Student: The target is the chemotaxis protein CheW from Cyanophyceae, and the binder is a 64-residue minibinder.

Target sequence: MATSLDPKLPVSSMLAAASLDFLSPELPPPDNRERLLRVHLSLQDSALLPLKHTTEVIRVNGEDILPIPEMPDCVLGICNWRGEMLWLIDVSHLVGLSPLSWRKQGTATPFVVVTESDEQALGLLVMQVEEVEFHSLENLQAPTLGLLSPGLMPFVLGVLPNSGTPVLDVLAIAQHHFE

Starting binder: MTYEEAVKRLGPLTELLAERLIRFSDERVEAFFRIYLDYFRRKGAEIGYDEIKALFDKVKEQKS

Structure prediction before any mutation:
């Protein structure tokens, strides 16, 4: 890091960075708020990805994707990531939205959010990546029937109380039995 | 490396790939393997060779 963790924290840094529990009274306990990455699955649909499962965000050219025959349409294929095989999933298609149109002229290549869980890496293609937000996952609500796309239901931890924005379950996506 | 170890590292999509490859002719499986190896060689990486070899060995065993 080029800067201190938080210049608004008056607590001394005499302890290692792992001593973040000496936070000022203005900051809640770490388990009450998490860093979530906002992504777009379509022009109208956004979702939040827990940053703790996000290794990096990259772009991949279509020519760098090796398509695999007879896989489900949401499985775009594999690419080389850091010298390893990385499966690439069109998240929008997986959840029943329109497949990403990343080969159109004048359209920026989609982002790949490289996620890791239980020693497995998976590349999630999304339309856009916005910014990191802080939210309490303890306050997530169950999705309301008819308000959340049915295709999203297996892949969410819950929805935010006021906006209804889904928080994606990276482990559920990674362990999904694709057909 | 074993097939089970490869699946643990690469996830359940590797199992699905194996299921598809079992249904291919032997010639088609061999052609896919050559395409895979050529792709990674052109990209300057051979990491993952042990995993994909374990997958192809499993496919050949199941097709006997």
């Amino acid at each position: 890091m080029a800067t201190s963790l938080d210049p608004k924290l008056p607590v001394s840094s005499m302890l290692a960075a792992a001593s973040l529990d000496f936070l000022s009274p203005e900051l809640p306990p770490p388990d009450n708020r998490e860093r979530l990455l906002r992504v777009h699955l379509s022009l109208q649909d956004s979702a939040l990805l827990p940053l703790k499962h996000t290794t990096e965000v990259i772009r991949v050219n279509g020519e760098d994707i090796l398509p695999i025959p007879e896989m489900p349409d949401c499985v775009l294929g594999i690419c080389n990531w850091r010298g390893e095989m990385l499966w690439l999933i069109d998240v929008s298609h997986l959840v029943g939205l329109s497949p990403l149109s990343w080969r159109k002229q004048g359209t920026a290549t989609p982002f790949v959010v490289v996620t890791e869980s239980d020693e497995q890496a998976l590349g999630l293609l999304v339309m856009q990546v916005e910014e990191v937000e802080f939210h309490s996952l303890e306050n997530l609500q169950a999705p309301t029937l008819g308000l959340l796309s049915p295709g999203l239901m297996p892949f969410v931890l819950g929805v935010l109380p006021n906006s209804g924005t889904p928080v994606l379950d990276v482990l559920a996506i990674a362990q999904h039995h694709f057909e | 490396m074993t097939y089970e170890e490869a699946v643990k590292r690469l996830g359940p999509l590797t199992e699905l790939l194996a299921e598809r490859l079992i249904r291919f002719s032997d010639e088609r499986v061999e052609a896919f393997f050559r395409i895979y190896l050529d792709y990674f060689r052109r990209k300057g990486a051979e990491i993952g060779y042990d995993e994909i070899k374990a997958l192809f060995d499993k496919v050949k065993e199941q097709k006997s």

What is the site like?

Tutor: Every structure and outcome here is a computed prediction, with no assay behind it. The site is mostly strands and loops. The target offers nonpolar side chains such as L66, I68, I78, M85 and W87, along with the acidic D64, E70, E84 and E119.

Student: In the first trial, is Y39->L good or bad for binding?

Tutor: Bad, by prediction. The tyrosine, on binder helix 3, rests against target D64 and L66 and hydrogen-bonds to the backbone of target D64 and N80. With leucine, the binder cannot be placed reliably. A smaller, branched side chain may cover this patch less well than a ring.

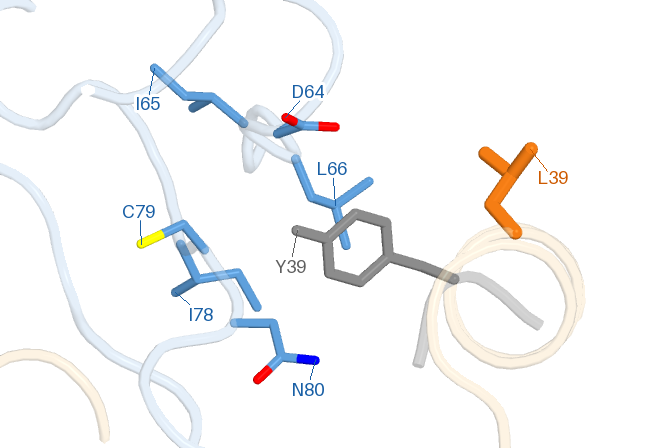
Y39->L is shown near target D64, L66 and N80, with the old side chain gray, the new one orange and target residues blue. Throughout, dashed lines are the polar contacts of just the one model drawn; only those that persist from model to model count as bonds in the text.

Student: Is binding worse or better with F32->Y?

Tutor: Predicted binding is far worse. Binder F32, also on helix 3, lies against target I68 and P69, while the variant has no trustworthy pose. Tyrosine adds only a hydroxyl, which suggests that this nonpolar spot is particular about shape and polarity.

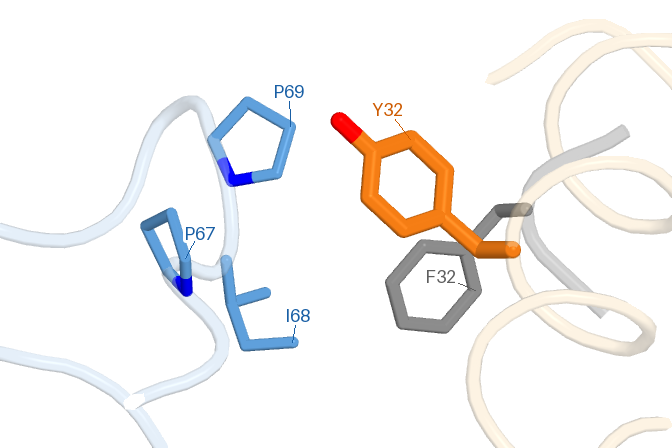
F32->Y is shown beside target P67, I68 and P69.

Student: Does L10->M weaken or strengthen binding?

Tutor: Neither; modelled binding holds about steady. On binder helix 1, leucine touches target M85, and methionine reaches W87 as well. Binder K8 trades a backbone hydrogen bond to target Q120 for a salt bridge with E119, and binder R9 pairs backbones with target A121. The extra contacts bring no clear benefit, so the starting design remains the incumbent.

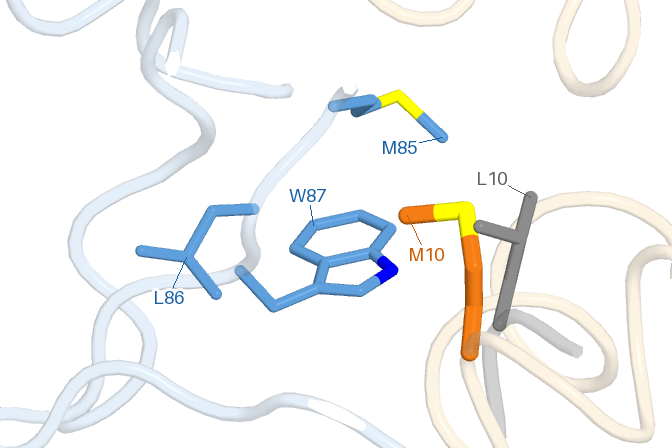
L10->M is shown with target M85, L86 and W87.

Student: Is the F40->R variant an improvement over the incumbent?

Tutor: No, it is a predicted step backward. Binder F40, on helix 3, sits against target I78, N80 and M85. With arginine the pose is uncertain, plausibly because a charged group is costly to bury on this largely nonpolar stretch of strands.

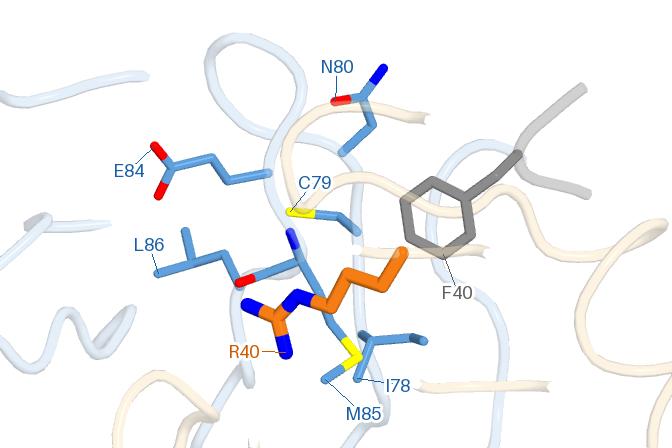
F40->R is overlaid on the earlier design's pose, near target I78, N80 and M85.

Student: Is R20->V better, worse or the same?

Tutor: Worse, as computed. From binder helix 2, R20 leans on target E70 and hydrogen-bonds to the backbone of E70 and E179. No dependable pose emerges for the variant. Valine is short and its side chain cannot donate hydrogen bonds, so it probably cannot stand in for arginine.

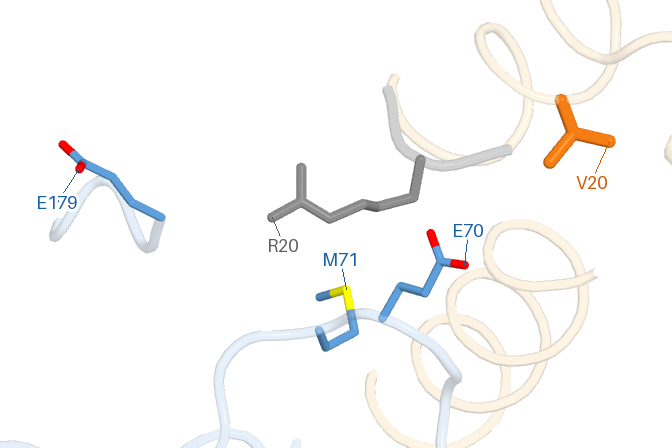
R20->V is overlaid on the earlier design's pose, near target E70, M71 and E179.

Student: Good or bad for binding: L13->A?

Tutor: Bad, the prediction says. Binder L13, on helix 2, nestles among target V75, W87, I89 and F178. The alanine variant's placement is unclear, but a lone methyl group would likely leave that hydrophobic pocket underfilled.

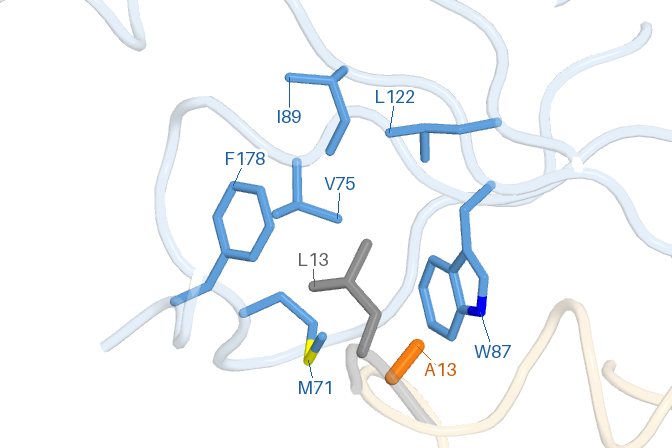
L13->A is overlaid on the earlier design's pose, among target V75, W87, I89 and F178.

Student: Does binding get worse or better with L10->D?

Tutor: Neither; it is expected to be about unchanged, and leucine stays. Where leucine rests on target M85, aspartate only grazes M85 and W87. Binder G48 gains a backbone hydrogen bond with target G83, while binder R20 loses its bond to target E179. Since both methionine and aspartate are tolerated, position 10 seems to contribute little.

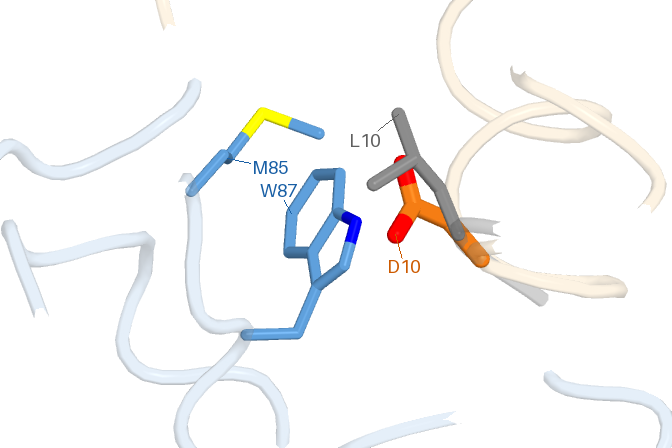
L10->D is shown beside target M85 and W87.

Student: Does Y39->F weaken or strengthen binding?

Tutor: It greatly strengthens predicted binding, and this variant becomes the incumbent. Without the hydroxyl, the hydrogen bonds to the backbone of target D64 and N80 disappear, and the ring lies against D64, I65 and L66. Binder F40 picks up target L66 and C79, and binder I47 picks up target N80. Binder L10 and F40 both lose target M85, and binder R20 loses its bond to target E179.

Given the leucine result, this patch appears to favor an aromatic ring without a polar tip. A buried hydroxyl must shed its water, and its hydrogen bonds may not repay that cost.

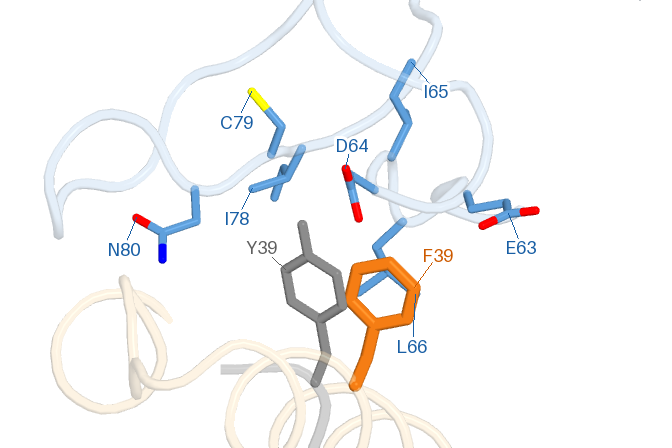
Y39->F is shown with target D64, I65, L66 and N80.

Student: Does F32->M improve on the incumbent?

Tutor: No, it is a large step backward in the predictions. Methionine keeps the contact with target P69 but loses I68. Binder F40 also loses target L66 and C79, and target N80 gains contact with binder K43 while losing binder I47. As tyrosine also fares badly, the plain, rigid phenyl ring seems to fit best, and it may help seat helix 3.

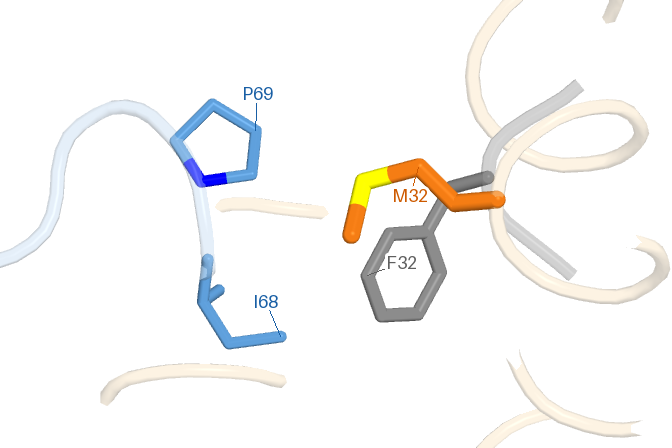
F32->M is shown beside target I68 and P69.

Student: Is D57->E better, worse or the same as the incumbent?

Tutor: About the same in computed binding, so it is not kept. Neither side chain makes lasting contact with the target from this position on binder helix 4, and the charge is preserved.

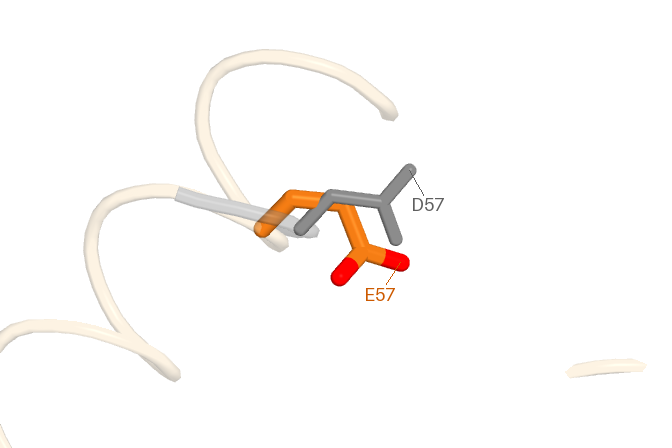
D57->E is shown with no target residue near enough to draw.

Student: Is F40->D good or bad for binding?

Tutor: Very bad, as modelled. In the incumbent, the ring touches target L66, I78, C79 and N80, whereas aspartate holds no stable contact. Both charges have now fared poorly here, which points to a need for nonpolar bulk.

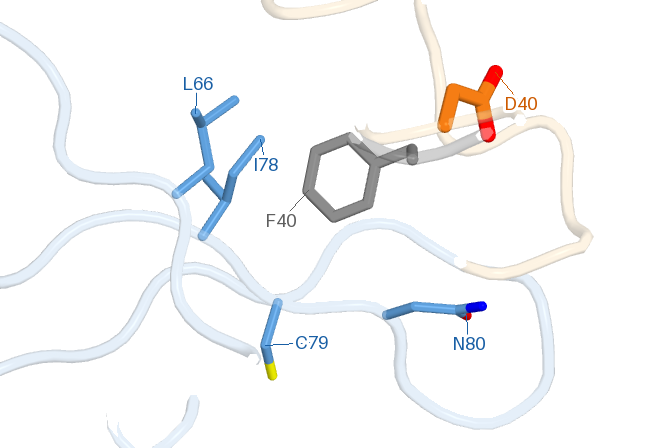
F40->D is shown with target L66, I78, C79 and N80.

Student: Is binding worse or better with V7->I?

Tutor: Predicted binding is better, and the change joins Y39->F in the incumbent. Neither valine nor isoleucine, on binder helix 1, consistently touches the target. Elsewhere, binder R9 gains a salt bridge with target E119, and binder K43 a hydrogen bond to the backbone of target E63. The effect may be indirect, since contacts at position 7 do not explain it.

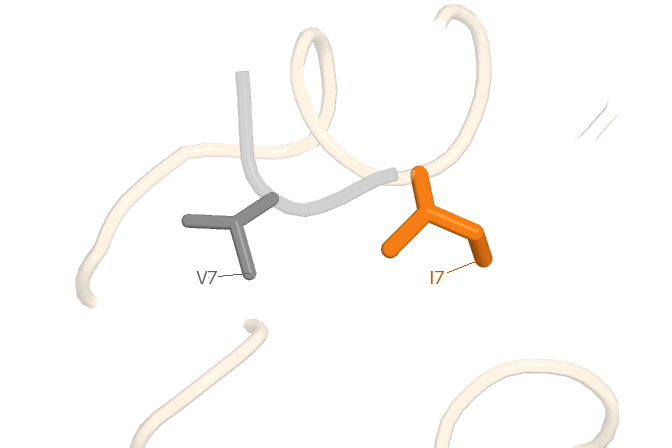
V7->I is shown with the old binder overlaid on the new pose and no target residue near enough to draw.

Student: Does R20->K weaken or strengthen binding?

Tutor: It weakens modelled binding. Like arginine, lysine lies against target E70 and hydrogen-bonds to its backbone, though binder R9 loses its salt bridge with target E119. The local contacts leave the decline unexplained. With valine also worse, arginine's broad, flat charged group may matter beyond charge alone.

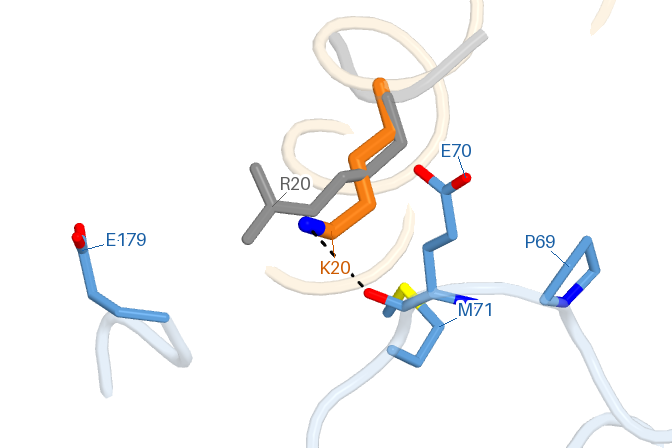
R20->K is shown near target P69, E70, M71 and E179.

Student: Is the I47->R variant an improvement over the incumbent?

Tutor: Yes, a predicted improvement, and it is carried forward. On binder helix 4, isoleucine touches target N80, G83, E84 and M85. Arginine lies along E84, forms a salt bridge with it and shares a backbone hydrogen bond with G83. Binder R9 leaves target E119 to form its own salt bridge with E84 and a hydrogen bond to the backbone of M85. Binder F39 loses target I65, and binder F40 loses target L66. Pairing positive charges with the target's E84 plausibly outweighs those losses.

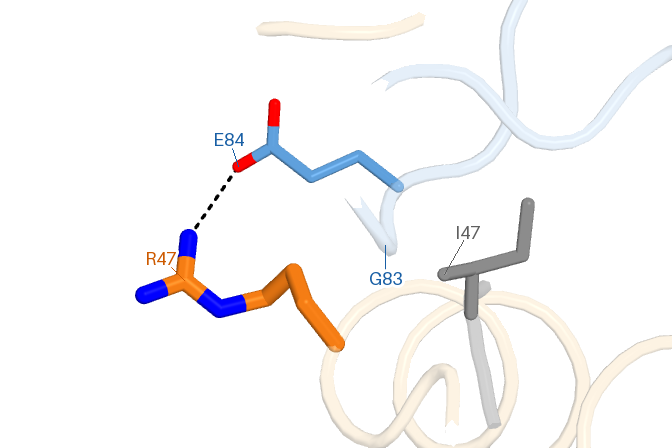
I47->R is shown beside target G83 and E84, with the old binder overlaid on the new pose.

Student: Is I35->K better, worse or the same?

Tutor: Worse, by prediction, so isoleucine stays. Either side chain on binder helix 3 only brushes target L66, and the contacts offer no explanation. A charge might sit poorly beside that leucine, or disturb the binder's own packing.

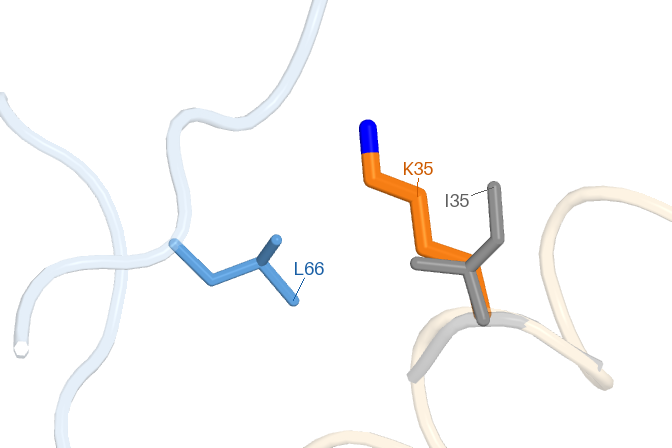
I35->K is shown beside target L66.

Student: Which design comes out best overall?

Tutor: The one carrying V7->I + Y39->F + I47->R. Its predicted binding is far better than the starting design's, and its interface is modelled with confidence.

Final binder: MTYEEAIKRLGPLTELLAERLIRFSDERVEAFFRIYLDFFRRKGAERGYDEIKALFDKVKEQKS

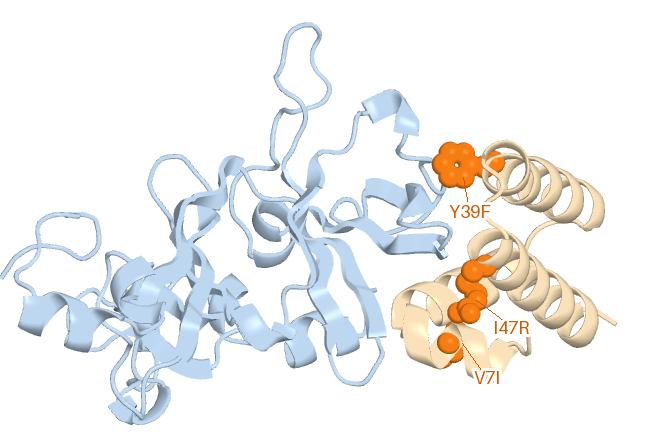
The whole final complex is shown with the target pale blue, the binder pale orange and the side chains that differ from the start as orange spheres.

Student: What does this target want from a binder?

Tutor: The predictions favor a well-filled hydrophobic center. That means binder L13 in the pocket formed by target V75, W87, I89 and F178, and phenylalanines along helix 3: F32 on target P69, F39 on target L66 and C79, and F40 on the target strand around I78.

Around that center, they favor arginines facing acidic residues, with binder R20 at target E70 and binder R47 at target E84. Binder R28 and R9 also pair with those acids, though no trial changes them. Isoleucine is preferred to valine at binder position 7, while positions 10 and 57 tolerate the changes tried.

On the binder, the predictions argue against shrinking L13, replacing R20 even with lysine, putting a charge at 40 or lysine at 35, and using either a hydroxyl-bearing ring or a nonaromatic side chain at 32 or 39.